# Designing a minibinder against a hemerythrin-like domain-containing protein

Target, a hemerythrin-like domain-containing protein from a hydrothermal vent metagenome: MGNIDKLKQHHIDIKKIAEDMYGHLDEKALSRNATEVRSLMTSVGGKLLVHLSGENSNVYPPLLASEDPAVKATAEKFQKEIEEVKAALASYTGNWPTAASIEGKPAEFIDETKKVFALLTERMAREDKELYTLLPAEDAQPQ

Starting binder: MSTYEKLFKRYGKPDPDNGNAILVIDPDNGPFYLTPEDYEEAVEDFPEMEEKLKKAFKAAAEANQ

Backbone model:
């Protein structure tokens, strides 16, 4: 599987975990036991770190070095815009360190989870359509 | 024992909710909880990440002292 195909597979996997998390967003249930949703949050976080790191190594360097100014400008725009997503992820990770933290404030957790995954879902769709399409279709070679 | 398991055993502070994850603060991407499975997948998908992840675990352990 090439590097871009792996990154697209990460998008599929992240969406699947997000769907599982949405199935657990019940305030009363979470106030009693948030262990499973907290574990899902860790799973999606690990996939996101791998994903972001893969983009930093395999997507941005070739696009930012492009001699085509439109390609370079698109990559710069995406790199600038990801900072808002990273900031939301950092707050999310920091606000909910344990199942007990979610159990104590389940409504706040539900609200933040929905906002974070809305940002992620929109960003991933734009990456698939507008960013990854700027790379060669045959980028199976490791760097 | 895998490289991650050695790093986790030496530097980890298990998250009670998370299958032995540790908090990793990546200088490029921010804080994430990382499990042994995540490390193994990362190195499988992107072998060049192994050195970066070793640094991140070491930095996380130093920050927790």
């Amino acid at each position: 599987m090439g590097n871009i195909d792996k990154l697209k597979q990460h998008h599929i996997d992240i969406k699947k975990i997000a769907e599982d998390m949405y199935g657990h967003l019940d305030e009363k249930a979470l106030s009693r036991n948030a262990t499973e949703v907290r574990s899902l949050m860790t799973s999606v976080g690990g996939k996101l770190l791998v994903h972001l790191s893969g983009e930093n190594s395999n997507v941005y360097p070739p696009l930012l070095a492009s001699e085509d100014p439109a390609v370079k400008a698109t990559a710069e725009k995406f790199q600038k815009e990801i900072e808002e997503v990273k900031a939301a992820l950092a707050s999310y990770t920091g606000n909910w360190p344990t199942a007990a933290s979610i159990e104590g404030k389940p409504a706040e957790f539900i609200d933040e989870t929905k906002k974070v995954f809305a940002l992620l879902t929109e960003r991933m769709a734009r990456e698939d359509k507008e960013l990854y399409t700027l790379l060669p279709a045959e980028d199976a070679q490791p760097q | 024992m895998s490289t991650y398991e050695k790093l986790f055993k030496r530097y980890g502070k298990p998250d009670p909710d998370n299958g032995n994850a540790i908090l990793v603060i990546d200088p490029d991407n921010g804080p994430f909880y990382l499990t042994p499975e995540d490390y193994e997948e990362a190195v499988e998908d992107f072998p060049e990440m192994e050195e970066k992840l070793k640094k991140a675990f070491k930095a996380a352990a130093e920050a927790n002292q």

All structures and outcomes here were computed rather than measured, with each effect judged by comparing predicted interfaces.

## The binder's second strand and nearby loops

The first mutant combined F32W with E48I and ranked far worse than the starting design. In the binder's second strand, F32 had lain against target G45, L48, L49, L52 and L89, while E48, in the third helix, had hydrogen-bonded to target N58. The mutant could not be placed reliably on the target. Tryptophan may have been too large for that hydrophobic patch, and isoleucine could not supply the hydrogen bond, but the two effects could not be separated.

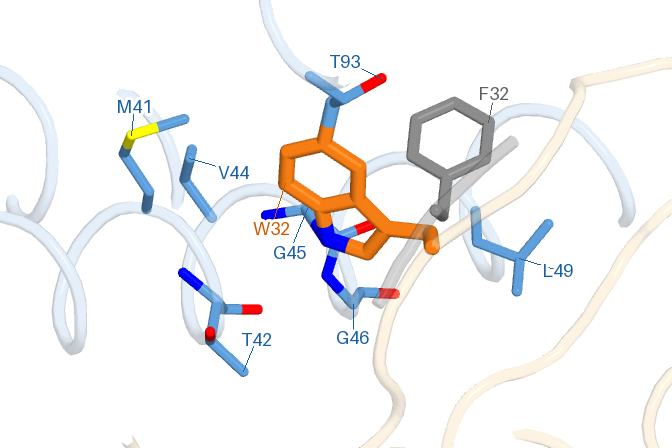
F32W near target G45, G46 and L49, with the old side chain in gray, the new one in orange and target residues in blue. Only one of the repeated predictions is pictured each time, with dashes for its possible hydrogen bonds; the text goes by what most predictions agree on, which may be fewer bonds.

A21T with Y33D was disfavored by the calculation. The binder's Y33 had rested on target R38, T42 and T93, whereas aspartate only grazed G46, and its neighbor F32 lost contact with target L48. Loop position 21 merely gave up a faint contact with target T42. Removing the broad aromatic ring was the likelier cause, though it was not tested alone.

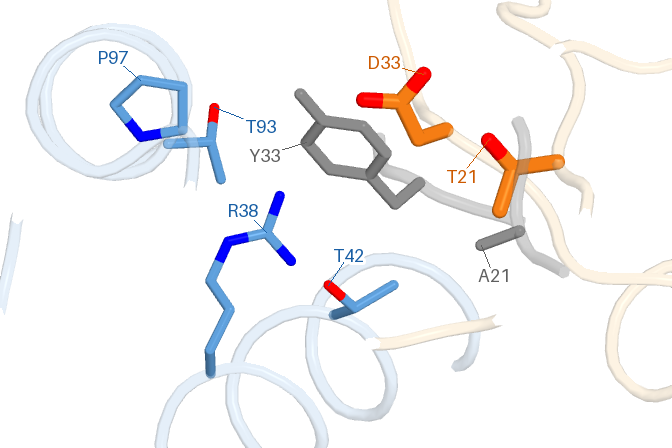
Y33D and A21T with target R38, T42, T93 and P97.

D28E ranked better and became the running best. This loop residue kept its backbone hydrogen bond to target K86 and added a hydrogen bond to target N56, plausibly because glutamate reaches one carbon farther with the same charge. Elsewhere, binder D15 gained a hydrogen bond to target T42.

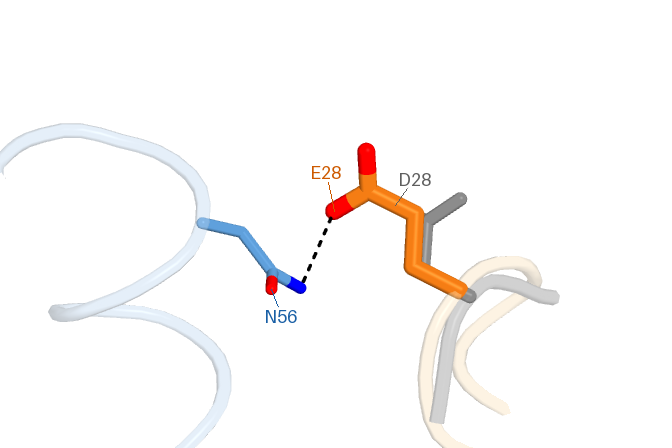
D28E beside target N56.

## The long loop and the binder's terminal helices

The calculation disfavored D17E. In the long loop before the first strand, D17 had nestled against target R38, T98 and A99 and hydrogen-bonded to the A99 backbone. Glutamate lost that bond and only brushed R38 and T98. Since the charge was unchanged, the site appeared to need the shorter reach of aspartate.

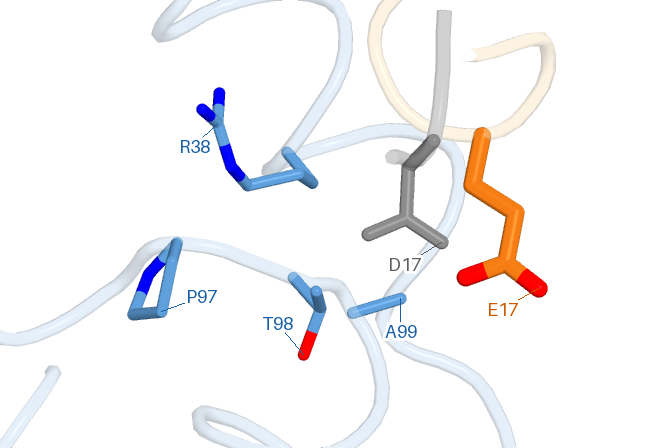
D17E with target R38, P97, T98 and A99.

E48S also ranked worse than the running best. Serine, probably too short to span the gap, lost the hydrogen bond to target N58 and found no lasting replacement. Farther away, binder D15 lost its salt bridge to target R38 and its hydrogen bond to T42, although binder N18 and D45 gained polar contacts.

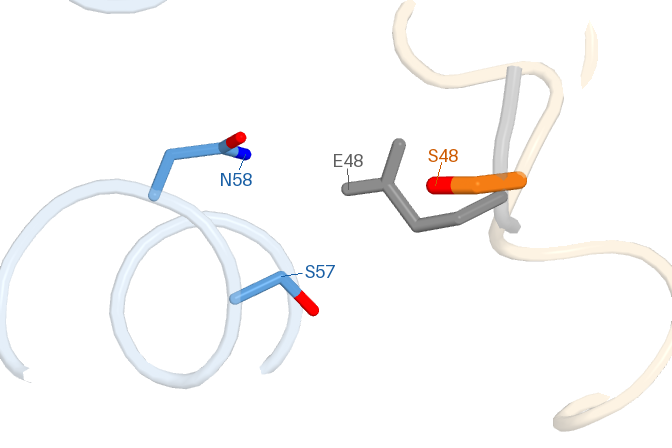
E48S near target S57 and N58.

G19P together with I22A ranked far better, and both swaps were carried forward. Neither position, in the long loop and first strand respectively, held a steady contact with the target before or after. Yet binder Y33 gained a backbone-to-backbone hydrogen bond with target G46, D45 traded its backbone bond to target K6 for a salt bridge, and F46 shifted from target K6 to N58. Proline restricts a backbone that glycine leaves flexible, and alanine takes less room than isoleucine, so either might have helped the binder settle against the target.

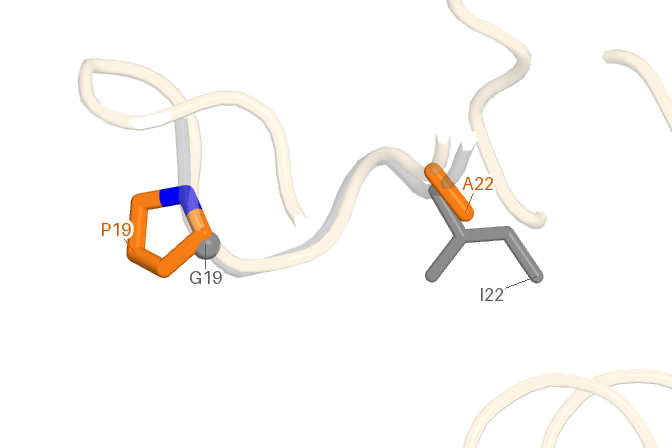
G19P and I22A, with no target residue close enough to draw.

N20D left the ranking about where it was and was not kept. This loop position had no persistent target contact as either residue, so the added charge had no evident partner.

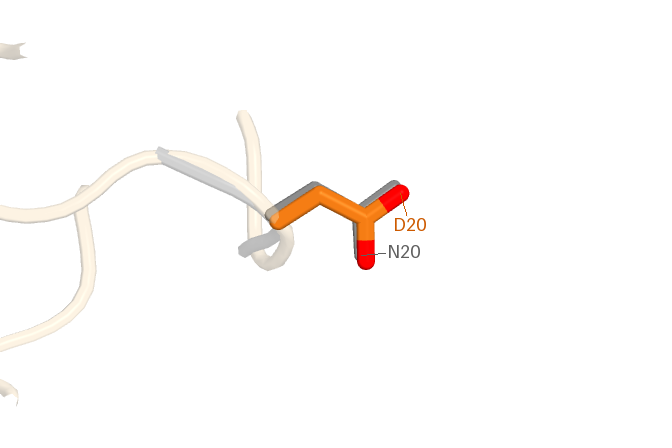
N20D, with no target residue near enough to show.

T3A was favored by the calculation and joined the running best. Position 3, in the first helix, made no steady target contact in either form. Elsewhere, binder Y33 picked up contact with target R38, D45 regained its backbone bond to target K6, and E48 hydrogen-bonded to target S57. Alanine suits a helix better than threonine does, which may have steadied the fold, but any effect on the interface was indirect.

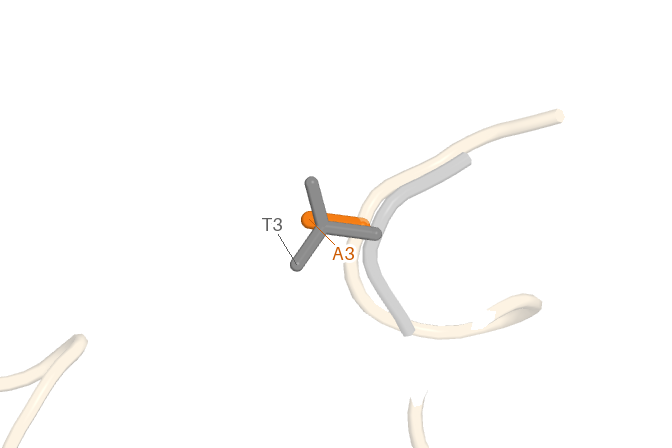
T3A, with no target residue within drawing range.

## The second helix and the contacting loops

Pairing N18G with A42M gave a mutant that ranked far worse. Binder N18 had hydrogen-bonded to target S39 and T42, and glycine lost both partners. In the second helix, A42 had touched target V50, while methionine spread over L49, V50 and S53. Meanwhile, binder D17, E28 and F32 lost their packing against target A99, N56 and L52, respectively. The missing amide, a methionine wedging the surfaces apart, or both could have been responsible.

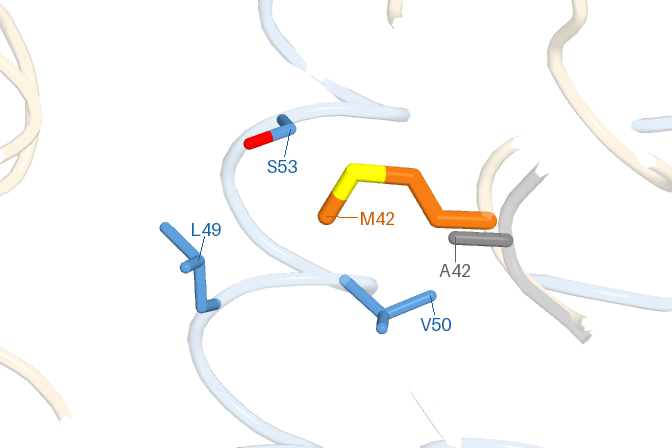
A42M against target L49, V50 and S53.

E28D with E41K ranked about level with the running best, and neither was adopted. Back as aspartate, position 28 kept its backbone bond to target K86 but no longer touched N56. In the second helix, E41 had formed a salt bridge with target K47 while sitting near the like-charged D13, and lysine gave up both the attraction and the repulsion. Undoing the earlier D28E gain showed no net cost, so either E41K compensated or the longer side chain mattered less in this background.

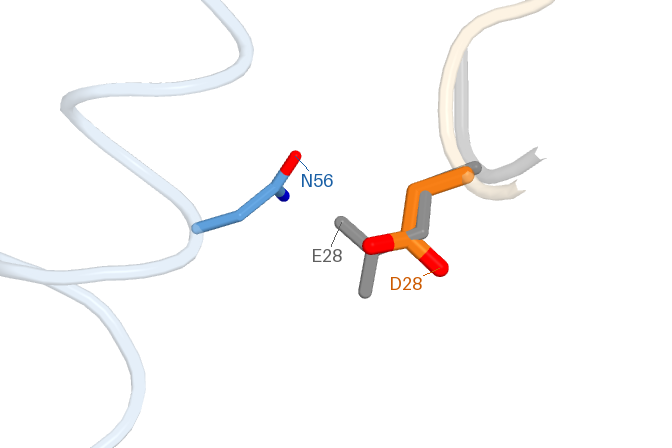
E28D next to target N56.

The calculation strongly disfavored N18D combined with E41R, and it produced no dependable pose. Aspartate resembles asparagine in shape, but it is charged and lacks the amide's hydrogen-bond donor, which may have upset the pairing with target S39 and T42. Arginine at binder position 41 put a positive charge where glutamate had paired with target K47. Lysine had been tolerated there in the previous mutant, so suspicion fell more on N18D, without proof.

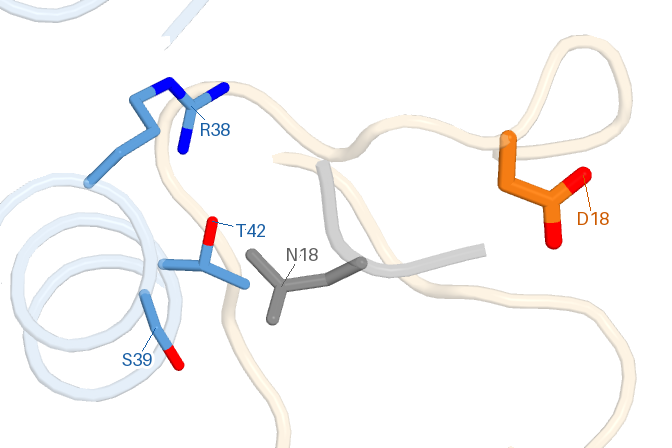
N18D laid onto the earlier design's pose, with target R38, S39 and T42.

F46L made little difference to the ranking and was set aside. From the loop after the second helix, the ring had reached target N3, L7, H10, G54 and N58, whereas leucine sat against S53 and G54. New contacts elsewhere, including a salt bridge from binder D17 to target R38 and a hydrogen bond from binder E41 to target H10, may have offset the smaller footprint.

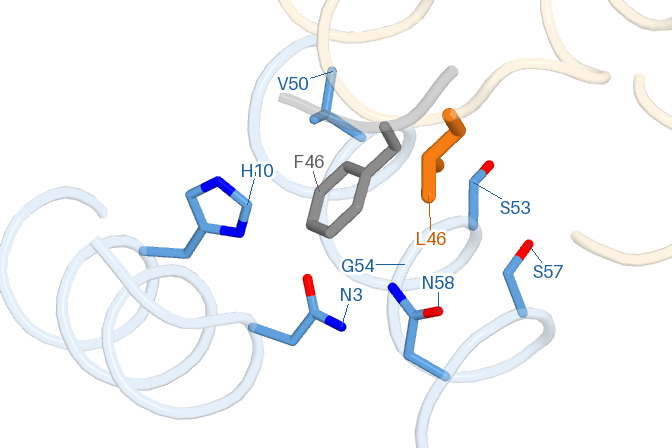
F46L among target N3, H10, S53, G54 and N58.

## The strands and helix facing the target's central stretch

D26I with E28W ranked far below the running best. At position 26, in the first strand, isoleucine touched target L49 just as aspartate had. Tryptophan at 28 lay against target L49, L52 and K86, but lost the N56 contact and the backbone bond to K86. Neighboring binder N29 also lost its contact with target L52 and its hydrogen bond to S53. Extra hydrophobic bulk seemed to disrupt this polar turn, though neither swap could be singled out.

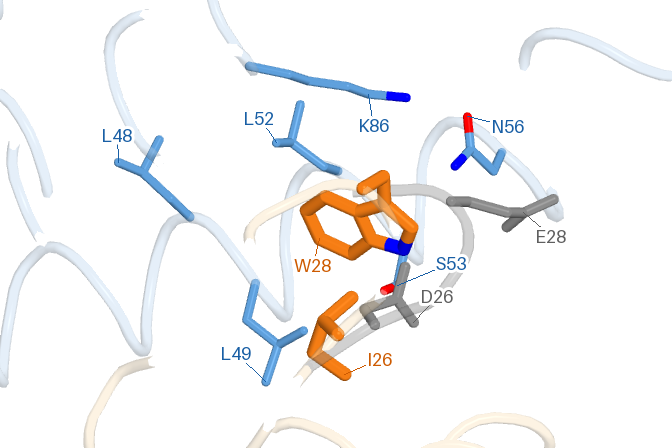
E28W and D26I with target L49, L52, S53, N56 and K86.

L34F was neither favored nor disfavored, and leucine stayed. In the second strand, phenylalanine made fuller contact with target G46, L49 and V50, which leucine had only skimmed. There was evidently room for the ring, but filling it brought no clear predicted benefit.

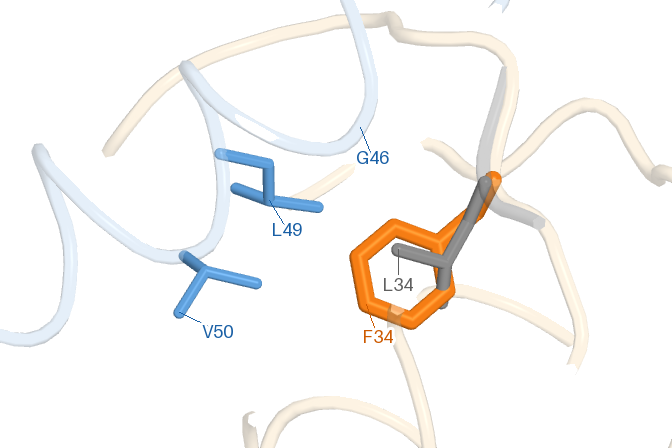
L34F facing target G46, L49 and V50.

On its own, D26Y ranked far worse. Tyrosine kept the contact with target L49 and extended to S53, but binder E28 lost its packing on target N56, N29 its hydrogen bond to N56, and P31 its contact with target A90. As with the mutant containing D26I, a larger residue here came with lost contacts along the turn. Aspartate often shapes turns by bonding to nearby backbone, and it may have played that role here.

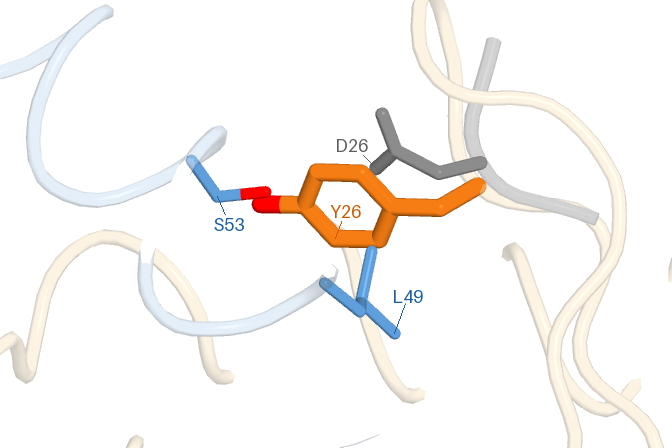
D26Y beside target L49 and S53.

With E41D the ranking hardly moved, so glutamate remained. The shorter side chain lost the salt bridge to target K47 but also withdrew from target D13. The two changes may have canceled, consistent with the neutral mutant containing E41K.

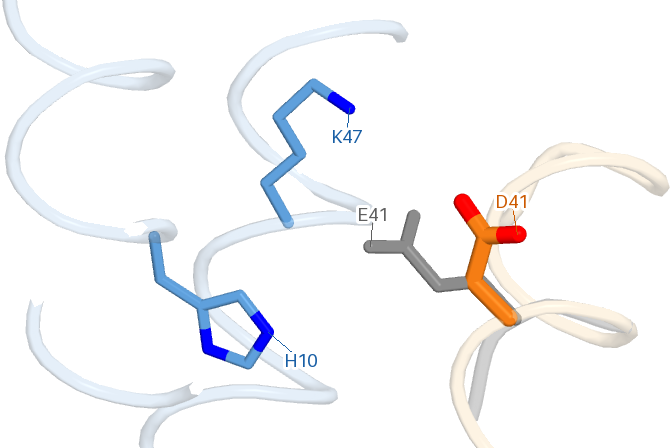
E41D near target H10 and K47.

P31N ranked about the same as the running best and was not retained. In the second strand, proline had rested on target A90, whereas asparagine only glanced off T93. Binder F32 also lost contact with target L52 and L89, and Y33 with target R38, while F46 gained contact with target K6. The contacts did not explain why these losses cost so little.

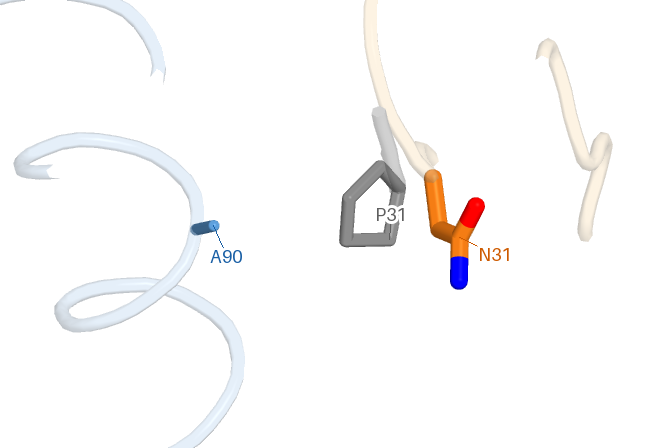
P31N near target A90.

## The whole interface

The best design overall carried T3A, G19P, I22A and D28E. It ranked far better than the starting binder, and its interface was predicted with confidence.

Final binder: MSAYEKLFKRYGKPDPDNPNAALVIDPENGPFYLTPEDYEEAVEDFPEMEEKLKKAFKAAAEANQ

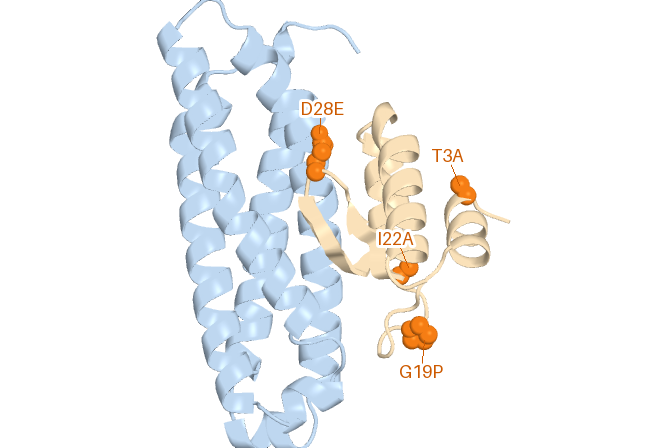
The final complex, with the target in pale blue, the binder in pale orange and side chains that differ from the start as orange spheres.

The predictions favored a binder with an aromatic center: F32 on the target's hydrophobic patch of L48, L49, L52 and L89, and Y33 across target R38, T42 and T93. Both assignments rested on contacts and on paired swaps.

Around that center, they favored polar side chains of the right length. These were aspartate at 17 for the target's A99 backbone, asparagine at 18 for target S39 and T42, and glutamate at 48 for target S57 and N58. At the turn, the favored arrangement had aspartate at 26 and, less firmly, glutamate at 28, with binder N29 bonding to target S53 and N56. Binder positions 20, 31, 34, 41 and 46 tolerated at least one alternative.

The calculation argued against lengthening D17, shortening E48 or placing bulk at 26. Mutants that replaced N18, or enlarged positions 32 or 42, also fared poorly, though always alongside another swap. Extra hydrophobic contact did not by itself improve predicted binding, and the largest gain came from P19 and A22 together, neither of which steadily touched the target.